# Antibody Fv design against a Rhizobium/Agrobacterium CheY-like response regulator

Target: MVNILIVEDQWLLSSAVEEAVLSLGHEAIGTATTAKEAYELADKAQVAFVDVNLIDGATGPEIGRRLAADGVTVVFMTGNPEQLGSGVDGALGVISKPVMDLELVETIQFATDHHAGRDCIAPKRFIAFH

Starting Fv, numbered sequentially along each chain: VH: EVQLVQSGAEVKKPGESLKISCKGSGYTFKFDLIGWVRQMPGKGLEWMGIIRFRNLFTRYSPSFQGQVTISADKSISTAYLQWSSLKASDTAMYYCARFKITRPDSTFWGQGTLVTVSS VL: DIVMTQSPDSLAVSLGERATINCKSSQSLYSDQFRINALAWYQQKPGQPPKLLIYWASTRHSGVPDRFSGSGSGTDFTLTISSLQAEDVAVYYCQQLYTSRMTFGQGTKVEIK

Modelled complex:
Amino acid sequence: MVNILIVEDQWLLSSAVEEAVLSLGHEAIGTATTAKEAYELADKAQVAFVDVNLIDGATGPEIGRRLAADGVTVVFMTGNPEQLGSGVDGALGVISKPVMDLELVETIQFATDHHAGRDCIAPKRFIAFH
Amino acid sequence: EVQLVQSGAEVKKPGESLKISCKGSGYTFKFDLIGWVRQMPGKGLEWMGIIRFRNLFTRYSPSFQGQVTISADKSISTAYLQWSSLKASDTAMYYCARFKITRPDSTFWGQGTLVTVSS
Amino acid sequence: DIVMTQSPDSLAVSLGERATINCKSSQSLYSDQFRINALAWYQQKPGQPPKLLIYWASTRHSGVPDRFSGSGSGTDFTLTISSLQAEDVAVYYCQQLYTSRMTFGQGTKVEIK
Repeated sequence: MVNILIVEDQWLLSSAVEEAVLSLGHEAIGTATTAKEAYELADKAQVAFVDVNLIDGATGPEIGRRLAADGVTVVFMTGNPEQLGSGVDGALGVISKPVMDLELVETIQFATDHHAGRDCIAPKRFIAFH
Repeated sequence: EVQLVQSGAEVKKPGESLKISCKGSGYTFKFDLIGWVRQMPGKGLEWMGIIRFRNLFTRYSPSFQGQVTISADKSISTAYLQWSSLKASDTAMYYCARFKITRPDSTFWGQGTLVTVSS
Repeated sequence: DIVMTQSPDSLAVSLGERATINCKSSQSLYSDQFRINALAWYQQKPGQPPKLLIYWASTRHSGVPDRFSGSGSGTDFTLTISSLQAEDVAVYYCQQLYTSRMTFGQGTKVEIK
């Protein structure tokens, strides 16, 4: 069981991710729609799924960088992957929206397995940062 | 058959406390969100805040943050809206509603609780 | 927060005629993930709680008469009552569901001319 933080302002998407997290036997520690909310939950997080554009602007890249610096396994999920440039230091990579139901499950399994140090297979559309 | 049943009308004086309730019947609110909506006399609908029953996470409208407390008792499928010190401007109809964002067609509203605050 | 603005504030329409209500949001309600607009329409009659008419901008809730339809995308949305009936006299609200801070429009009162 892994503690997962969801950083996403779209309520429908954050609810779908939370449901998938729970169905896979993990804990959804909360959802954040701003940098402030994300940092308030950060101490409990082991894995985070982070959008680039949030209600407080394009704060996702910096949120992901700070979470990763604290040892959180970070995957970006966004409709604007180009805004990440060559990547975000410490984060695993990005998958672009839309993320279909099966692919969402694969992404969560990949991130949690990676966090645990287990053998893992990235979803086909996942773009790793180097 | 799912219903939301709210507590009865209240007549209060300024400065008094109040806690009103919203009880679900017909099933458990394990993963549901309950929202509170204010409607002042002759005015529109105002979102006040939500509570998720699973983890009791709350989120408030900026206009209501610090003005009310939203809480729940999972064991009796009941959400609460509470004031520590009522004002005359709190006179309004208060609705609870169950929202299911992945199935919006499953949204249900309580009958409303009229709160009257007058000296 | 996302501001929802309705127009007109009130509308008088003859029985059997078309009623049109507009709703504008301060930011797009389009979900690129689900390819839907997170917008709902409600009807409220005096002394009653609101009743859901339309969700995802254009999907009619079960039991809602065919004369009610929703359209629009992004920031501009419309509720249309194709042939106004006596029982349609009510206040109508749009609501955004894009964020969990689900704000409402100010409402549009529909009356019989």

All structures and binding changes here are computed predictions rather than measurements.

## Step 1: Light-chain Gln33Met + Ser100Leu

Our model estimates that Gln33Met + Ser100Leu greatly diminishes binding. In the parent, Gln33 lies against target Leu13, Pro98 and Val99 and hydrogen-bonds to the Val99 backbone, while Ser100 touches target Trp11. Methionine lacks the amide and leucine adds bulk, but the variant has no reliable modelled position, so the cause is uncertain.

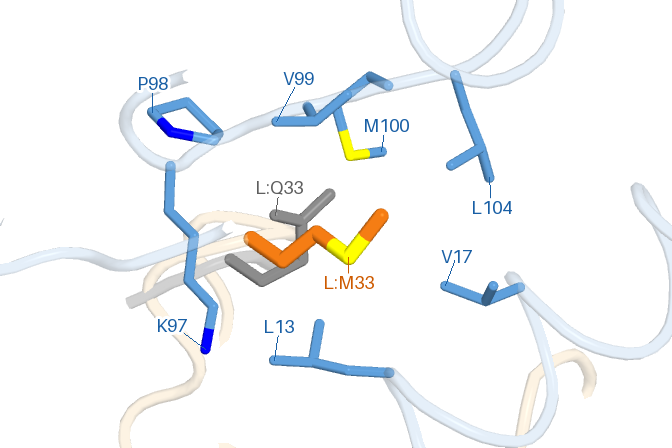
Light-chain Gln33Met near target Leu13, Pro98 and Val99, with the old side chain gray, the new one orange and target residues blue. Each close-up shows one of several predicted models, with close polar atoms joined by dashes; the text counts only contacts that most of the models share.

## Step 2: Light-chain Ser31His + Asp32Trp + Tyr98Gln

It would seem that these replacements leave predicted affinity lower. His31 meets target Leu12 and Trp32 meets Lys97 and Pro98, but both old hydrogen bonds to Gln10 disappear. Gln98 loses tyrosine's packing and its backbone bond with target Trp11. Heavy-chain Arg59 also loses its salt bridge to target Glu37. The new contacts apparently cannot compensate.

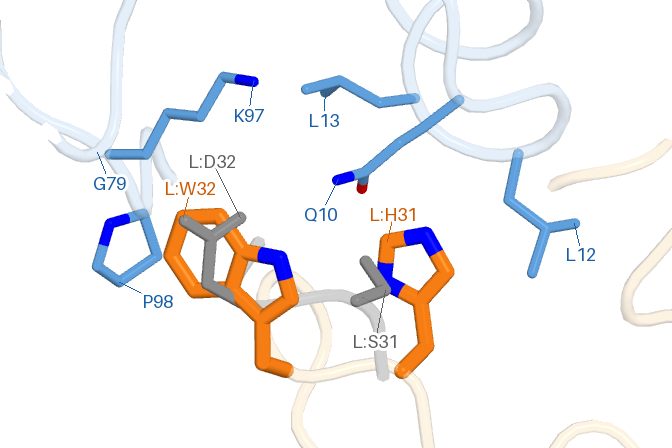
Light-chain Ser31His + Asp32Trp near target Gln10, Leu12, Lys97 and Pro98.

## Step 3: Heavy-chain Arg59Gln + light-chain Phe34Leu

This pair seems to diminish modelled affinity. Neutral Gln59 cannot keep the salt bridge to target Glu37, and Leu34 retains target Leu12 but trades Leu13 for Ala16. The Fv shifts, gaining heavy-chain bonds to target Glu19 while losing light-chain bonds to Gln10. Either replacement could be responsible.

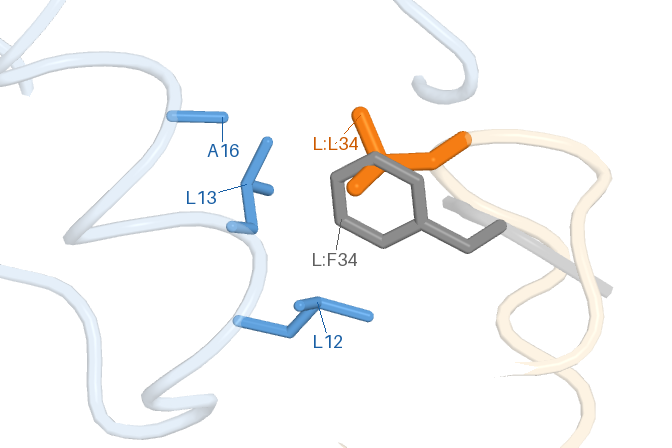
Light-chain Phe34Leu beside target Leu12, Leu13 and Ala16.

## Step 4: Light-chain Asp32Tyr + Gln33Glu

Built from the parent, this variant is predicted to bind about as strongly. Tyr32 gives up aspartate's contacts with target Gln10 and Lys97. Glu33 loses the Val99 backbone bond but hydrogen-bonds to Gln10 and forms a salt bridge with Lys97. The acid has effectively moved one position along, which may explain the tie. The parent stays.

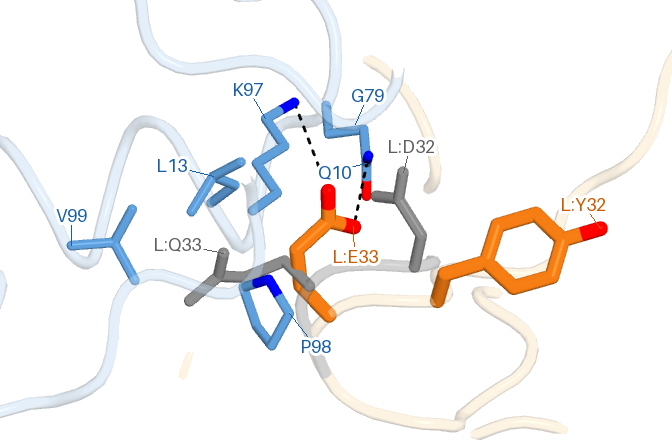
Light-chain Asp32Tyr + Gln33Glu near target Gln10, Lys97 and Val99.

## Step 5: Light-chain Phe34Leu + Arg35Ile

The computed verdict on this variant is destabilizing for binding. Leu34 keeps target Leu12 and Leu13 and adds Met100, while position 35 only grazes target Pro98 before and after. As in step 3, bonds to target Glu19 appear while the Glu37 salt bridge and two Gln10 bonds vanish. Their shared Phe34Leu may alter how the Fv sits.

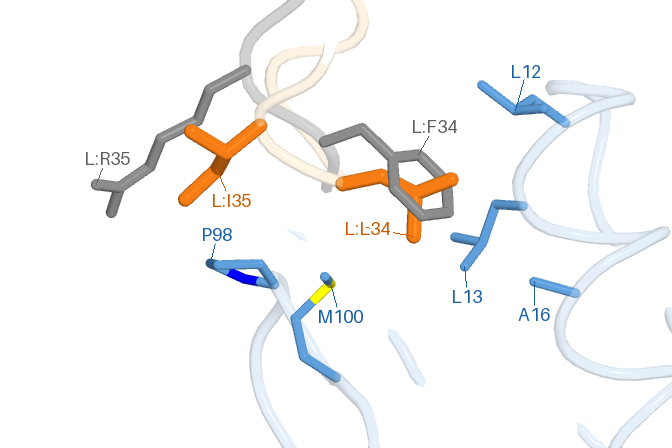
Light-chain Phe34Leu + Arg35Ile near target Leu12, Leu13, Pro98 and Met100.

## Step 6: Light-chain Gln33Glu + Phe34Ile

This combination severely compromises predicted affinity, and no dependable binding arrangement emerges. Glu33 is tolerated in step 4, so suspicion falls on losing the Phe34 ring against target Leu12 and Leu13. However, Glu33 now sits beside Asp32, and the adjacent acids could also matter.

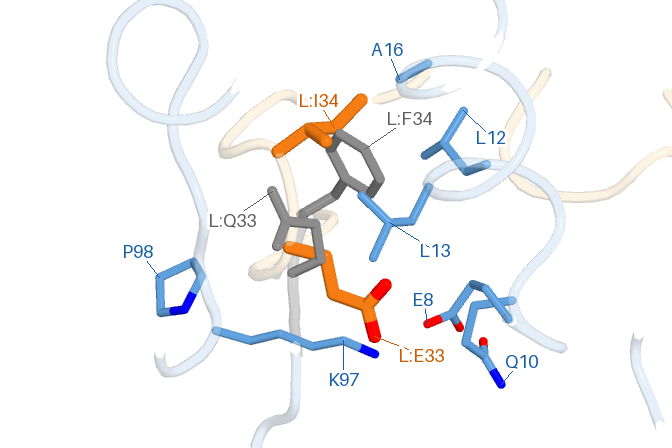
Light-chain Gln33Glu + Phe34Ile near target Leu12, Leu13 and Lys97.

## Step 7: Heavy-chain Phe31Tyr + light-chain Gln33Asn

Our model estimates that this pair boosts binding. Position 31 has no lasting target contact with either ring. The shorter Asn33 keeps target Leu13, Pro98 and the Val99 backbone bond. Heavy-chain Thr102 gains packing on target Ser15 and Glu19 and a hydrogen bond to Glu19, which may account for the improvement. Both replacements carry forward into the new parent.

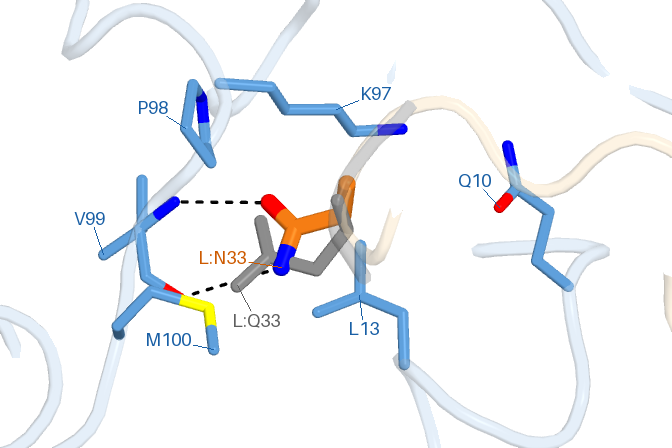
Light-chain Gln33Asn beside target Leu13, Pro98 and Val99.

## Step 8: Heavy-chain Arg52Lys + light-chain Phe34Val

These replacements would seem to leave modelled affinity far lower. Lys52 preserves arginine's packing and salt bridge with target Glu18. Val34, however, reaches only Leu12, where phenylalanine covers target Leu12, Leu13 and Met100. Lost hydrophobic coverage is the likelier cause.

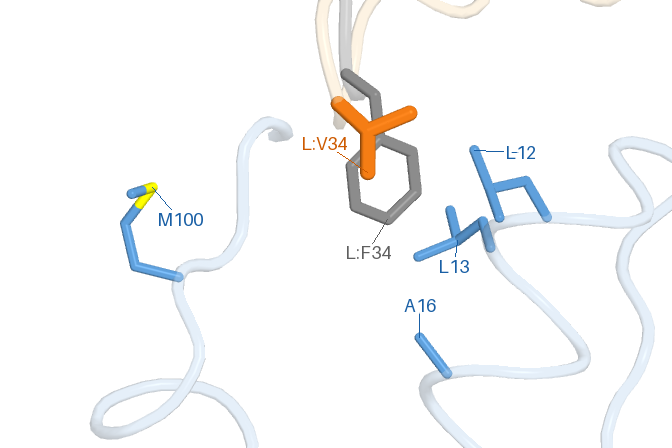
Light-chain Phe34Val beside target Leu12, Leu13 and Met100.

## Step 9: Heavy-chain Arg54Leu + light-chain Asp32Asn + Phe34Gly

This trio seems to diminish predicted affinity sharply. Leu54 keeps target Leu22 but loses arginine's salt bridge to Glu27 and bond to the Ala28 backbone. Asn32 drops the bond to target Gln10, and Gly34, with no side chain, scarcely reaches Leu12. With losses at every site, blame cannot be divided.

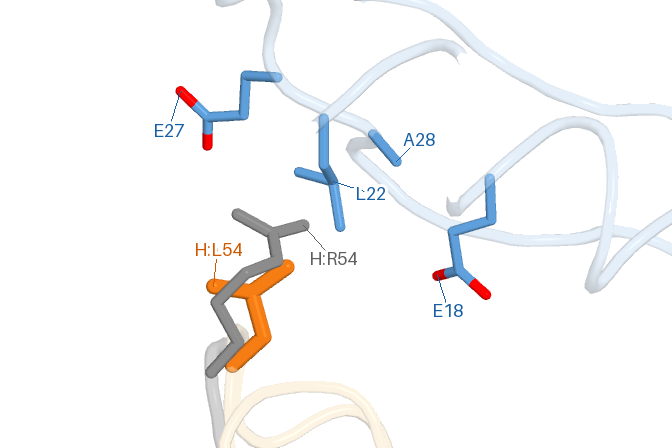
Heavy-chain Arg54Leu near target Leu22, Glu27 and Ala28.

## Step 10: Heavy-chain Asn55Asp + light-chain Leu97Lys

Compared with its parent, this variant is the weaker predicted binder. Asp55 loses asparagine's bond to the target Ala28 backbone and puts negative charge near Glu18. Lys97 largely withdraws from target Trp11, where leucine packs, and heavy-chain Phe99 and light-chain Met102 lose that ring too. Repulsion and poorer packing probably both contribute.

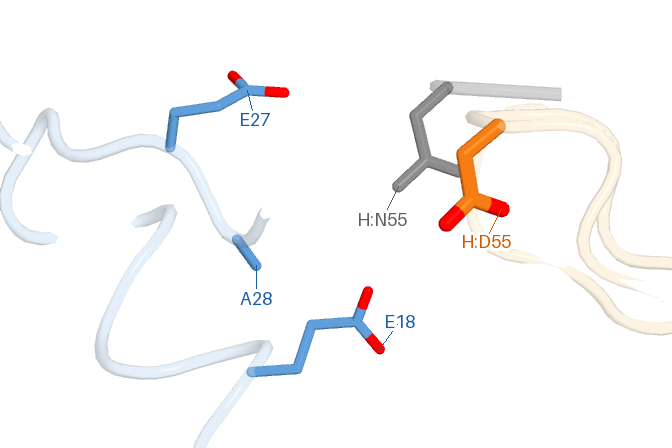
Heavy-chain Asn55Asp near target Glu18, Glu27 and Ala28.

## Step 11: Heavy-chain Arg54His + Arg103Glu

The computed verdict here is stabilizing for binding. His54 keeps target Leu22 and hydrogen-bonds to Glu27, giving up the salt bridge and the Ala28 bond. Position 103 has no persistent target contact either way. Heavy-chain Ile50, Phe57 and Ile101 gain target Trp11, Gly30 and Ser15 respectively, while Phe99 leaves Trp11. Closer packing may outweigh the lost charge pair. This variant becomes the parent.

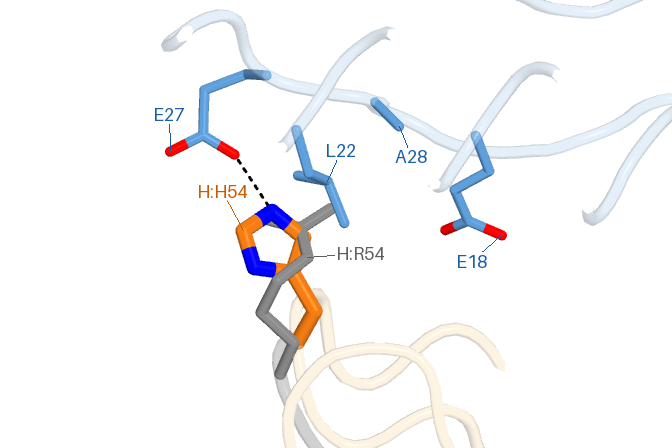
Heavy-chain Arg54His near target Glu18, Leu22 and Glu27.

## Step 12: Light-chain Asn33Gln + Met102Ala

This pair spares predicted affinity, leaving it roughly unchanged. Gln33, like asparagine, bonds to the target Val99 backbone. Ala102 largely gives up methionine's contact with target Trp11, but heavy-chain framework Trp47 now meets that ring, perhaps compensating. The parent is retained.

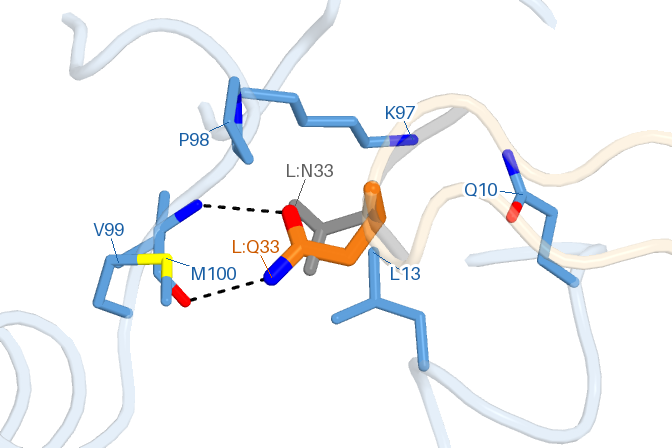
Light-chain Asn33Gln beside target Leu13, Pro98 and Val99.

## Step 13: Heavy-chain Lys100Tyr + light-chain Ile36Val + Met102Ala

Our model estimates that these replacements boost binding. Tyr100 loses lysine's faint contact with target Glu19, Val36 recedes from Leu12, and Ala102 recedes from Trp11, so direct contacts do not explain the gain. Elsewhere, heavy-chain Trp47 again meets target Trp11, and His54 switches from Glu27 to Glu18. All three replacements carry forward.

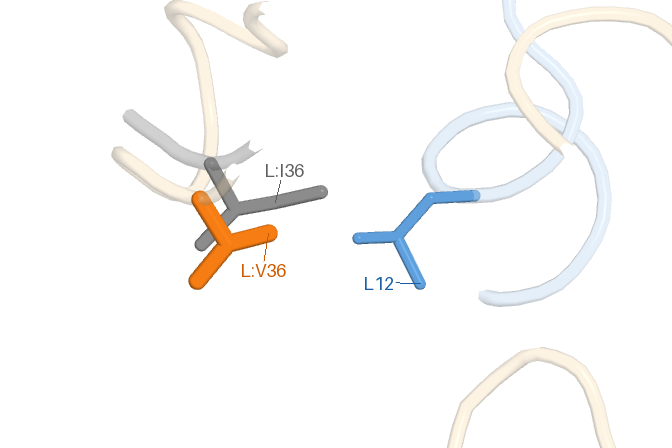
Light-chain Ile36Val beside target Leu12.

## Step 14: Heavy-chain Asp105Glu + Thr107Leu

It would seem that this pair leaves predicted affinity lower. Neither position holds a target contact before or after. Heavy-chain Ile101 loses target Ser15, while Tyr31 gains Glu19 and Phe99 gains Trp11. These contacts offer no clear explanation, though the CDR-H3 loop may be perturbed. The parent stays.

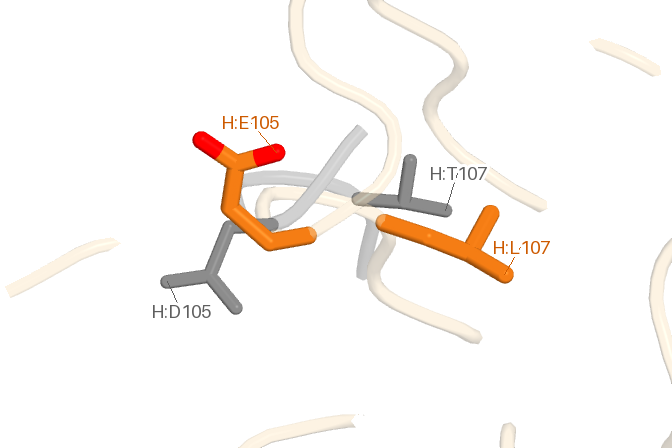
Heavy-chain Asp105Glu + Thr107Leu, with no target residue close enough to draw.

## Final design and target preferences

The best design is that of step 13, predicted to bind far better than the start, with a confidently modelled interface. It carries heavy-chain Phe31Tyr + Arg54His + Lys100Tyr + Arg103Glu and light-chain Gln33Asn + Ile36Val + Met102Ala.

Final sequence: VH: EVQLVQSGAEVKKPGESLKISCKGSGYTFKYDLIGWVRQMPGKGLEWMGIIRFHNLFTRYSPSFQGQVTISADKSISTAYLQWSSLKASDTAMYYCARFYITEPDSTFWGQGTLVTVSS VL: DIVMTQSPDSLAVSLGERATINCKSSQSLYSDNFRVNALAWYQQKPGQPPKLLIYWASTRHSGVPDRFSGSGSGTDFTLTISSLQAEDVAVYYCQQLYTSRATFGQGTKVEIK

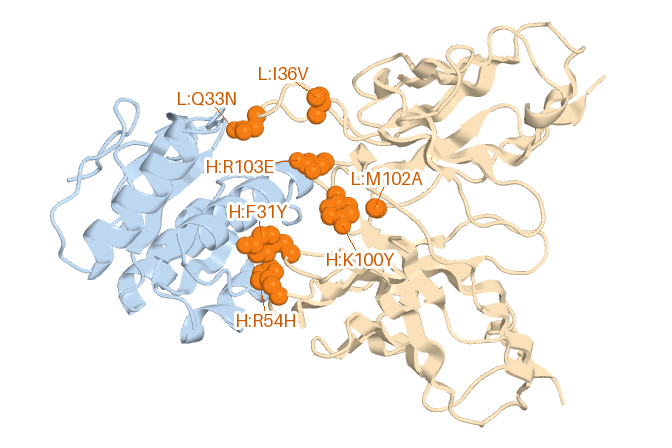
The final complex, with the target pale blue, the binder pale orange and side chains that differ from the start as orange spheres.

No replacement is tested alone, so individual preferences remain inferences. The predictions favor a largely hydrophobic enclosure for target Trp11, formed by heavy-chain Leu33, Trp47, Ile50 and Ile101 and light-chain Leu97, with a backbone bond from light-chain Tyr98. They also favor phenylalanine at light-chain 34, covering target Leu12, Leu13, Ala16 and Met100. Every variant with a smaller residue there fares worse.

Around this center, they favor polar partners: an amide at light-chain 33 for the target Val99 backbone, light-chain Ser31 for Gln10, heavy-chain Asn55 for the Ala28 backbone and heavy-chain Thr102 for Glu19. Heavy-chain Arg52 and Arg59 complement target Glu18 and Glu37, while histidine at heavy-chain 54 offers both packing on target Leu22 and a hydrogen bond to Glu18.

The predictions argue against shrinking light-chain Phe34, placing an acid at heavy-chain 55, charging light-chain 97, or giving up the target Gln10 bonds and Glu37 salt bridge together.